# Editing a nanobody against KorC

The target is the bacterial protein KorC: MSENNTEVIRGLIEAGTFNGYTLVNGEDWQKPTPQEIELVRALIPMTDIQLANRLDVDERTIRKWKSGQTRMVYTTWCCLCWLAGLGMPLDKIISG

The starting nanobody, numbered sequentially along its chain, is: QVQLVETGGGLVQPGGSLRLSCTASGFTFSTSIMTWYRQAPGKQRELVAVIYNPELSFNYTDSVRGRFTISRDNTKNMVYLQMNSLKPEDTAVYYCNVPRYNSWGQGTQVTVSS

Co-folded model of the target and the binder:
């Protein structure tokens, strides 16, 4: 995990500009907005081509998340968070 | 290759204002999150403000809320921190940072004193 990236996202959550329920187990997960996807993308030190290859998707899919034209799948989101150094949302259990 | 250079620090009296600037190079600036941190003597470095674009920015610490404003100019590869109503507790070295690359500038000293 990246301590710096985690601190940035935690600050955005506290400010009300990033929904913390995007970073939790799939049972309680709320889908990220295009802006939230863009923020997590901005923390990944890869080009769009590199990221597309790593995720085995077309490069255009990455751009379509930004515009909201393509629905974000939970497992793909988890991979983005992991690549961004935010940890794995799948491991986050909310009890209550 | 990532380089960040902070400027604009100085000595100012309580209640005064300063505008810090950070000039960035060596990376795609317009798609990068930019931050300001500060470190007061004997304290740990703390996050002050974050910006991605005008709609996604905030001041992190309650003590600076409403007094500091982060902004950026993508045509000049610059990020700014406008600091108003400065207090002695704002005295610190202020650092510009690019979280994506974990890259830091050398910092600029801000001193608020009578």
């Amino acid at each position: 995990m990246s301590e710096n990236n985690t601190e940035v996202i935690r600050g955005l959550i506290e400010a009300g500009t990033f929904n913390g329920y995007t970073l939790v187990n799939g049972e309680d997960w709320q889908k990220p907005t295009p802006q939230e996807i863009e923020l997590v993308r901005a923390l990944i030190p890869m080009t769009d081509i590199q990221l597309a290859n790593r995720l085995d998707v077309d490069e255009r899919t990455i751009r379509k998340w930004k515009s909201g034209q393509t629905r974000m799948v939970y497992t793909t989101w988890c991979c983005l968070c992991w690549l961004a150094g935010l940890g794995m949302p799948l491991d986050k259990i909310i009890s209550g | 290759q990532v380089q960040l250079v902070e400027t604009g620090g100085g000595l100012v009296q309580p209640g005064g204002s300063l505008r810090l600037s950070c000039t960035a190079s060596g990376f795609t600036f317009s798609t990068s999150i930019m931050t300001w941190y500060r470190q007061a003597p004997g304290k740990q470095r703390e996050l002050v403000a974050v910006i991605y674009n005008p709609e996604l920015s905030f001041n992190y610490t309650d003590s600076v809320r409403g007094r500091f404003t982060i902004s950026r100019d993508n045509t000049k590869n610059m990020v700014y921190l406008q600091m108003n109503s400065l207090k002695p507790e704002d005295t610190a070295v202020y650092y510009c940072n690019v979280p994506r690359y974990n890259s830091w500038g050398q910092g600029t000293q801000v001193t608020v004193s009578s």

All structures and binding effects here are computed and would need experimental confirmation.

## N53L and F58L

In our computational screen, N53L with F58L is predicted to weaken binding, so the starting design remains the incumbent, the best so far. Both edits lie in CDR2, where position 53 makes no stable contact either way. F58 rests against target G11, L12 and A15, whereas the smaller leucine reaches only L12. Binder Y37 and N97 also lose their hydrogen bonds to target N4, although N102 gains one.

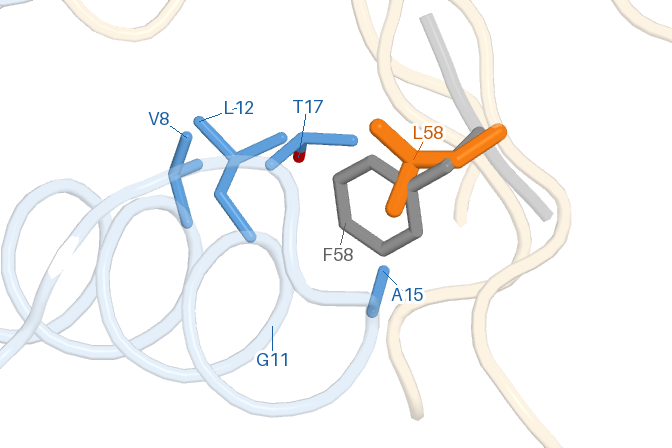
F58L near target G11, L12 and A15, with the old side chain gray, the new one orange and target residues blue. Throughout, dashed lines are the polar contacts of just the one model drawn; the description keeps to bonds found in a majority of the models.

## I33P and Y52R

The I33P/Y52R mutant may well bind much less tightly than the incumbent, according to the prediction, and is dropped. In the incumbent, I33 of CDR1 covers target L39, A42 and L43, while Y52 of CDR2 lies against E38, L39 and A42 and hydrogen-bonds to E38. The mutant cannot be placed reliably on the target. Proline's backbone constraint and arginine's charge may both be awkward at this largely nonpolar patch.

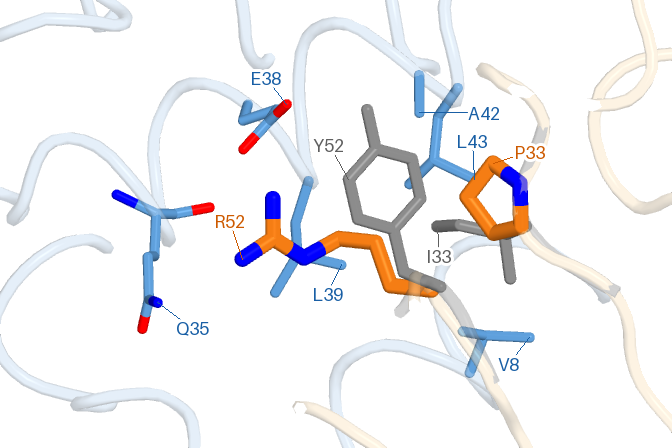
I33P and Y52R, overlaid on the incumbent's pose, near target E38, L39, A42 and L43.

## Y52E and N97D

Y52E with N97D is expected to make the binder far less potent, and the incumbent stays. No dependable binding arrangement emerges. Glutamate would bring a negative charge beside target E38, and aspartate in CDR3 would remove the amide with which N97 hydrogen-bonds to target N4. Either could be costly.

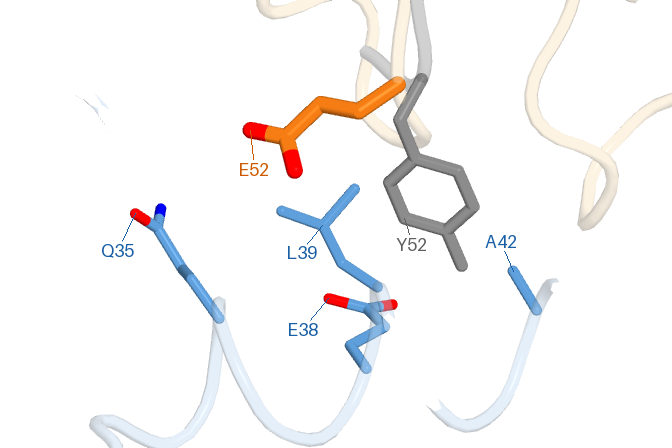
Y52E, overlaid on the incumbent's pose, near target E38, L39 and A42.

## I33K, N53K and L56F

The screen predicts that I33K, N53K and L56F together weaken binding sharply, and they are discarded. The mutant's position on the target is uncertain. Lysine at 33 would put a charge against target L39 and L43, a plausible penalty. Its effect cannot be separated from that of the second lysine, or of enlarging CDR2's L56, which sits on target Q35 and L39.

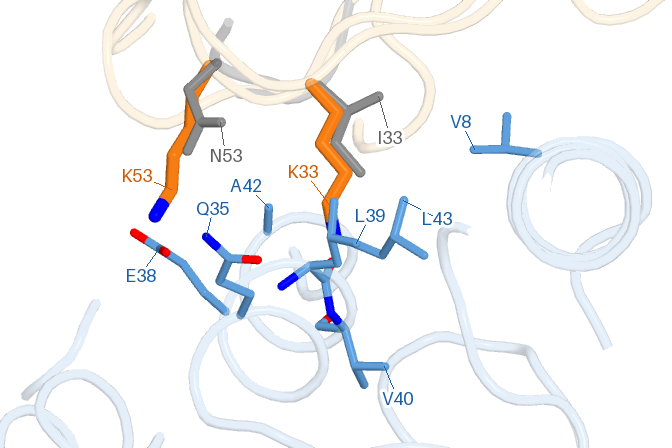
I33K and N53K, overlaid on the incumbent's pose, near target E38, L39, A42 and L43.

## I33V and N102I

The I33V/N102I mutant is predicted to bind less tightly than the incumbent and is set aside. Valine, one carbon smaller, keeps target L43 but lets go of L39 and A42, suggesting that it underfills the patch. In CDR3, position 102 trades a glancing contact with target N4 for one with M1, and R100 stops packing against target I44.

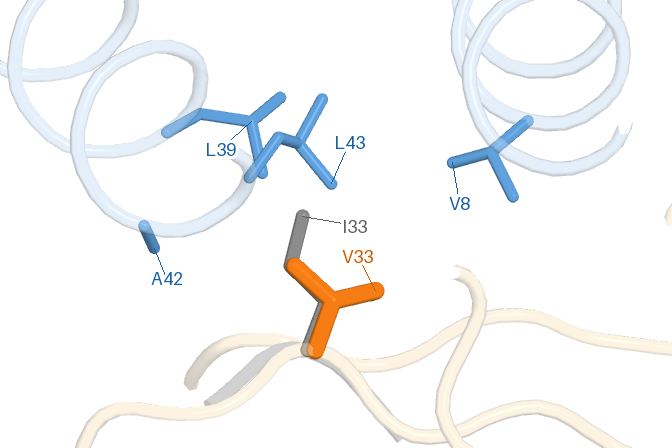
I33V near target L39, A42 and L43.

## I33F and N102D

I33F with N102D is expected to make the binder more potent, and this mutant becomes the incumbent. Phenylalanine keeps target L39, A42 and L43 and extends to V8 and L12, while binder L56 leaves target Q35. D102 only grazes target N4, as asparagine does. The broader hydrophobic contact may help, but the aspartate could equally account for the gain.

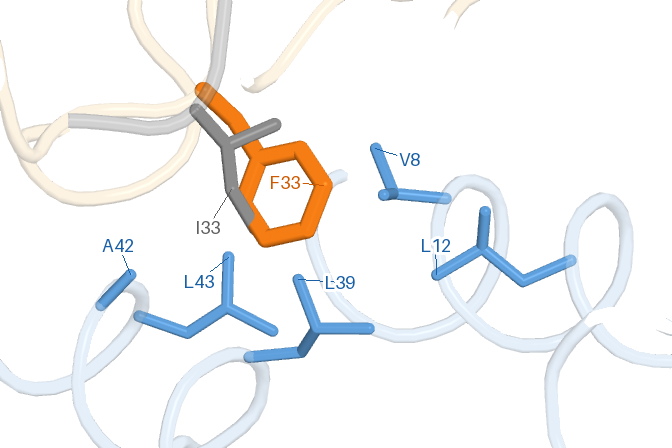
I33F among target V8, L12, L39, A42 and L43.

## L56T and R100M

In the screen, L56T with R100M is predicted to weaken binding, leaving the incumbent in place. L56 now touches target L12, T17 and L39, of which threonine keeps only L39. R100 lies along target A42 to P45 and hydrogen-bonds to the backbone of R41, A42 and I44, despite sharing R41's charge. Methionine cannot make those bonds and retains only L43 and P45. Binder Y60 also loses a hydrogen bond to the target V8 backbone, and D102 replaces N97 as the partner of target N4.

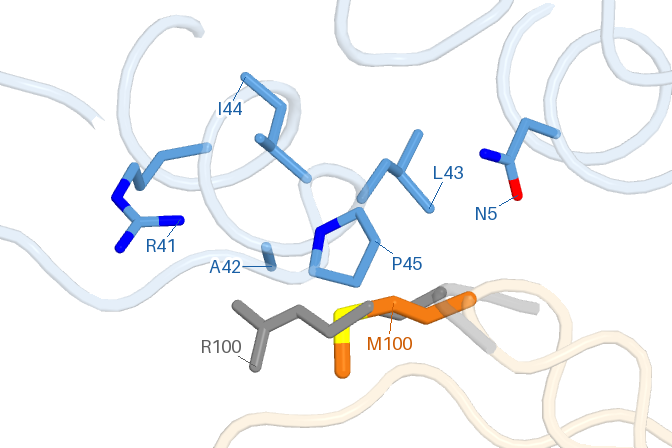
R100M beside target R41, A42, L43, I44 and P45.

## P99I and D102E

The P99I/D102E mutant is computed to bind much less tightly than the incumbent and is not kept. The incumbent's P99 fits against target N4 and V8, while D102 only brushes N4. The mutant has no trustworthy placement. Proline restricts the backbone, so replacing it may disturb the shape of CDR3, though the longer acid at 102 could also contribute.

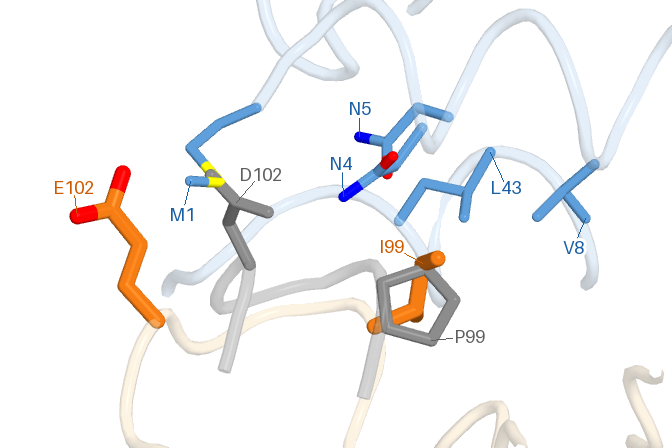
P99I and D102E near target N4, N5 and V8.

## Y52F and D102W

Y52F with D102W is expected to leave the binder far less potent, so the incumbent stands. The calculation does not settle on a credible complex. Phenylalanine lacks the hydroxyl that bonds to target E38, and tryptophan puts a bulky ring in place of a small acid near target N4. Their separate effects are unresolved.

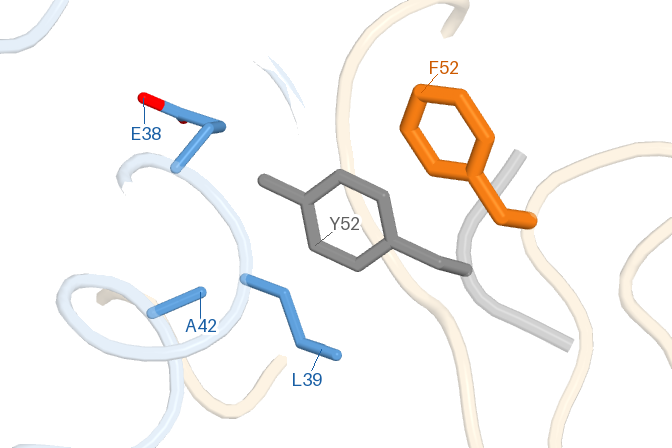
Y52F near target E38, L39 and A42.

## S30D, T31D and R100K

The screen predicts that S30D, T31D and R100K together strengthen binding, and all are carried into a new incumbent. In CDR1, position 30 remains without a stable contact and position 31 still just brushes target A42. Lysine keeps only target L43, giving up arginine's backbone hydrogen bonds but also its close approach to the positive target R41. Reduced repulsion or longer-range attraction from the aspartates might outweigh the lost contacts.

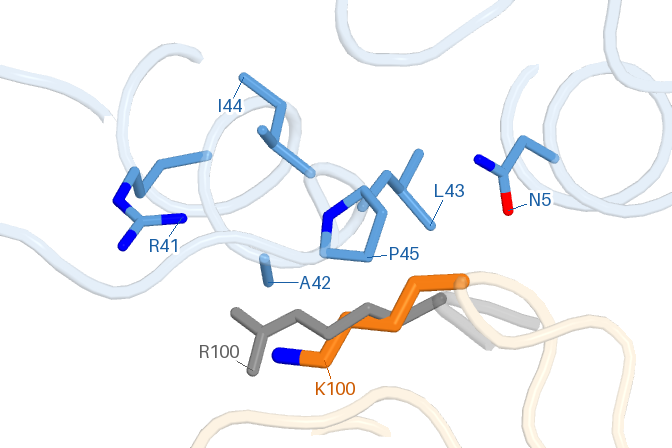
R100K beside target R41, A42, L43, I44 and P45.

## F33G and V98A

The F33G/V98A mutant is predicted to bind far less tightly than the incumbent and is dropped. It cannot be positioned with confidence. Glycine removes the whole side chain covering target V8, L12, L39, A42 and L43, probably leaving a cavity. V98 in CDR3 makes no lasting target contact, so any effect of shortening it is likely indirect.

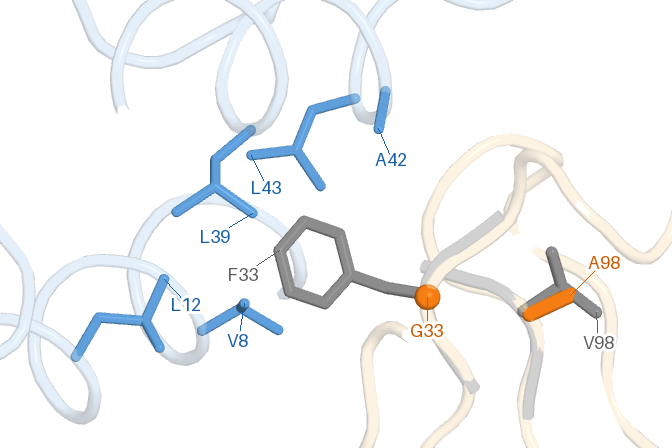
F33G and V98A, overlaid on the incumbent's pose, with target V8, L12, L39, A42 and L43.

## N97W and P99Q

N97W with P99Q is expected to make the binder much less potent, and neither edit is kept. No reliable complex results. The incumbent meets target N4 with a hydrogen bond from N97 and close packing from P99, which also touches V8. A large ring and a flexible polar chain may fit this spot poorly.

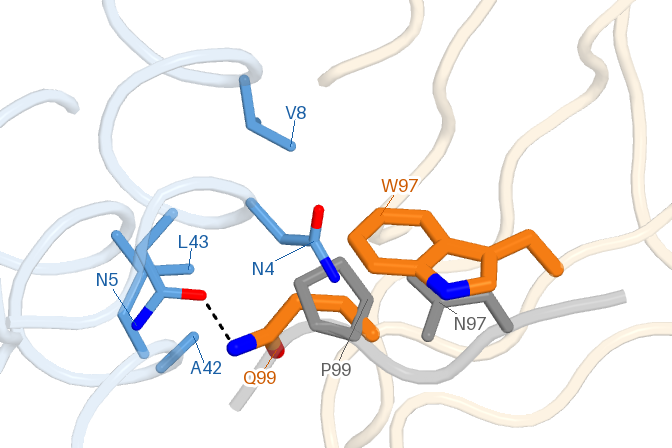
P99Q and N97W near target N4, N5 and V8.

## Y52F, L56I and S57P

In the screen, Y52F, L56I and S57P are together predicted to weaken binding, so the incumbent is unchanged. F52 still lies against target E38, L39 and A42 but loses the hydrogen bond. Isoleucine at 56 gives up target L12, T17 and L39 and only skims Q35. Position 57 has no stable contact either way, although proline might reshape CDR2.

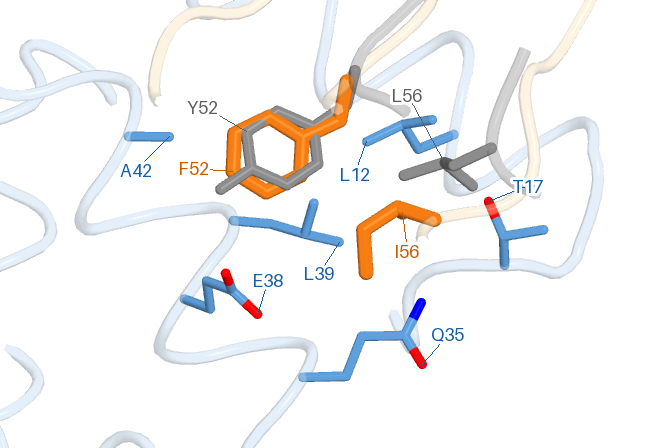
Y52F and L56I near target L12, T17, Q35, E38, L39 and A42.

## F33I, Y52L and K100R

The F33I/Y52L/K100R mutant is predicted to bind about as tightly as the incumbent, which keeps its place. I33 gives up target V8 and L12. L52 holds target E38 and A42 but loses L39 and the hydrogen bond to E38, which binder N53 now supplies. Binder L56 moves from target L12 and T17 to Q35 and E38, and binder L47 leaves target E7. R100 regains packing and backbone bonds around target A42 and I44, along with its proximity to R41. These gains and losses may cancel.

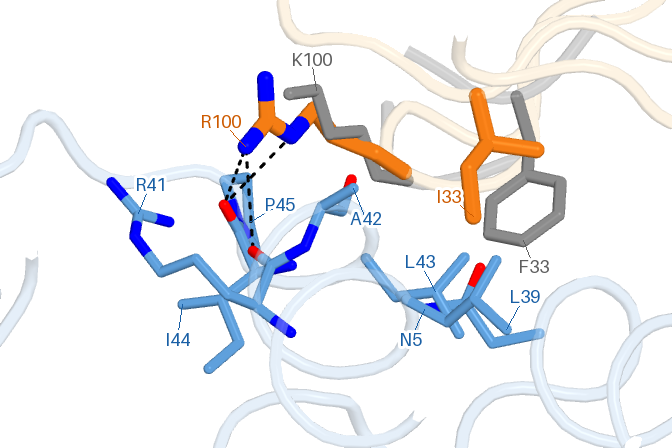
K100R and F33I near target L39, R41, A42, L43, I44 and P45.

## F58Y and D102T

F58Y with D102T is expected to make the binder less potent, and the incumbent is retained. Tyrosine keeps target G11 but exchanges L12 for A15, perhaps shifting to accommodate its hydroxyl. Threonine removes the charge at 102 and the faint contact with target N4. Binder Y37 and L56 lose packing against target E7 and T17, respectively, although K100 gains a hydrogen bond to the target A42 backbone.

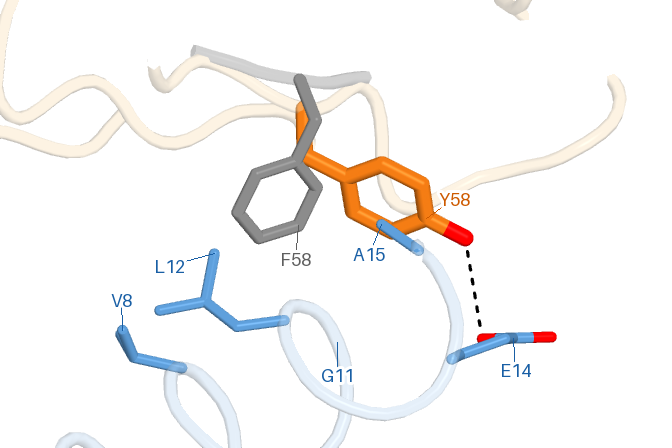
F58Y near target G11, L12 and A15.

## N97S and P99T

The screen predicts that N97S with P99T weakens binding greatly, and the pair is discarded. The shorter serine no longer bonds to target N4, while threonine keeps N4 but loses V8. Framework residue Y37 also loses both its hydrogen bond and its packing with target E7. The mutant appears to loosen the hold on this whole target helix.

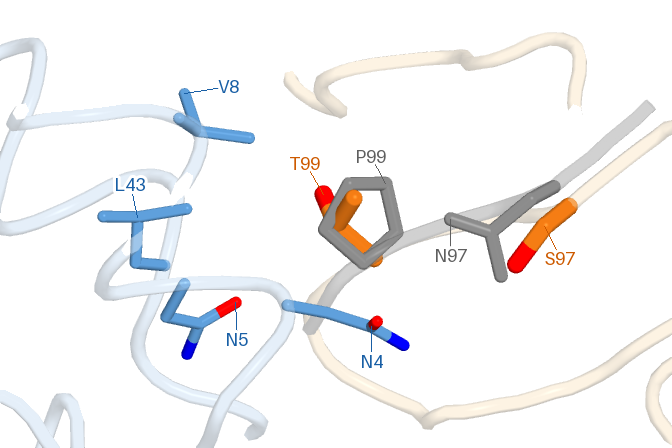
P99T and N97S near target N4, N5 and V8.

## T28D and F33I

The T28D/F33I mutant is predicted to bind more tightly than the incumbent and replaces it. Position 28 in CDR1 has no stable contact before or after. Isoleucine keeps target L39, A42 and L43 but releases V8 and L12. Binder L56 shifts from target L12 and T17 to Q35, and binder L47 leaves target E7. The contacts do not explain the gain, but they show that phenylalanine's extra reach is dispensable here.

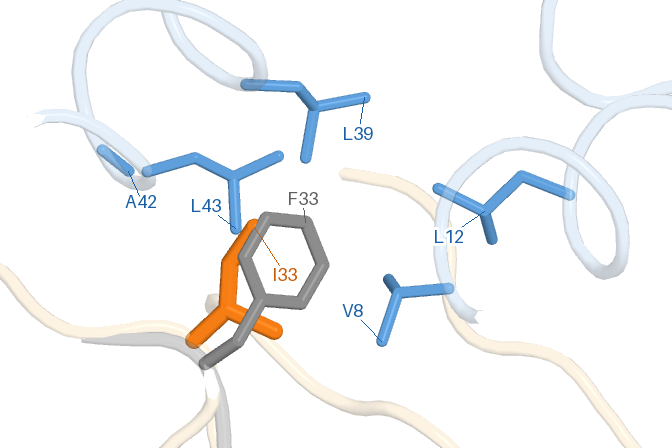
F33I among target V8, L12, L39, A42 and L43.

## Y101F and D102E

Y101F with D102E is expected to make the binder far less potent, so the incumbent stays. In CDR3, either ring at 101 rests on target P45. The longer E102 forms a hydrogen bond to target S2, while binder N97 loses its bond to target N4. That exchange may be unfavorable, though such modest changes do not clearly explain so large a drop.

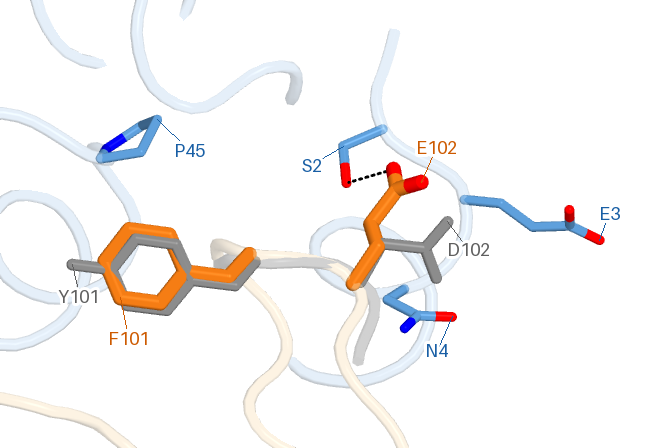
D102E and Y101F near target S2, N4 and P45.

## N53S and K100R

In the screen, N53S with K100R is predicted to weaken binding, and the incumbent is kept. Serine loses a faint contact with target E38. Arginine again spreads along target A42 to P45 and bonds to the backbone of A42 and I44, while binder L47 regains target E7. Arginine's charge also returns close to target R41, and that repulsion may offset the added contacts.

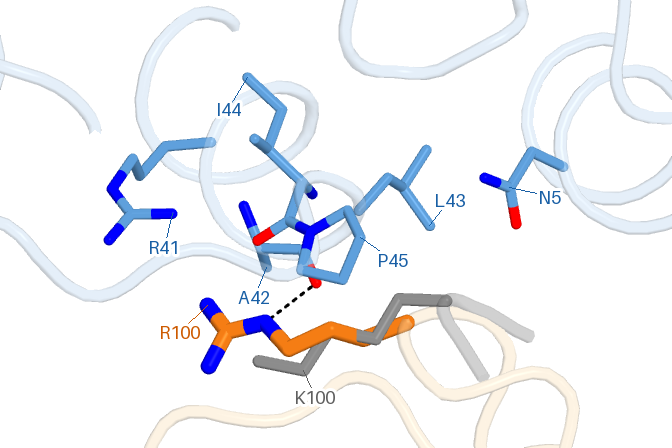
K100R beside target R41, A42, L43, I44 and P45.

## The final design

The best design overall is the incumbent established by T28D and F33I: QVQLVETGGGLVQPGGSLRLSCTASGFDFDDSIMTWYRQAPGKQRELVAVIYNPELSFNYTDSVRGRFTISRDNTKNMVYLQMNSLKPEDTAVYYCNVPKYDSWGQGTQVTVSS

It differs from the start by T28D, S30D, T31D, R100K and N102D, with isoleucine restored at 33. It is predicted to bind far better than the starting nanobody, and its interface is modelled with confidence.

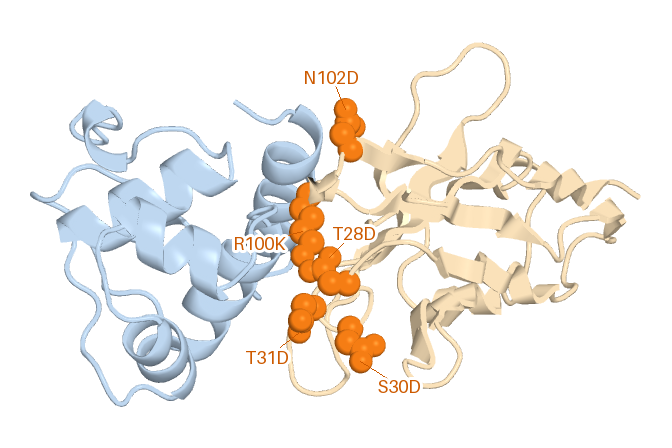
The final complex, with the target pale blue, the binder pale orange and side chains that differ from the start as orange spheres.

## What KorC wants from a binder

The predictions favor a substantial hydrophobic side chain at binder position 33, covering target L39, A42 and L43. Isoleucine and phenylalanine both serve, whereas mutants with valine, glycine, proline or lysine fare worse. Nearby, they favor Y52 packing against and hydrogen-bonding to target E38, with L56 on target Q35. Leucine at 52 is tolerated in one combination, but charged residues there accompany large losses.

On the target's N-terminal helix, the favored arrangement has binder Y37 hydrogen-bonding to N4 and E7, N97 bonding to N4, V50 resting on V8, and P99 fitting against N4 and V8. Every mutant that replaces N97 or P99 has much weaker predicted binding. At the edge, K100 on target L43 and Y101 on target P45 complete the interface. Lysine appears preferable to arginine near target R41, despite touching less.

The predictions also favor aspartates at the periphery, at binder positions 28, 30, 31 and 102, although these make little or no direct contact. Glutamate or a bulky hydrophobic residue at 102 is best avoided. Because every mutant combines edits, these preferences are inferences from the pattern as a whole.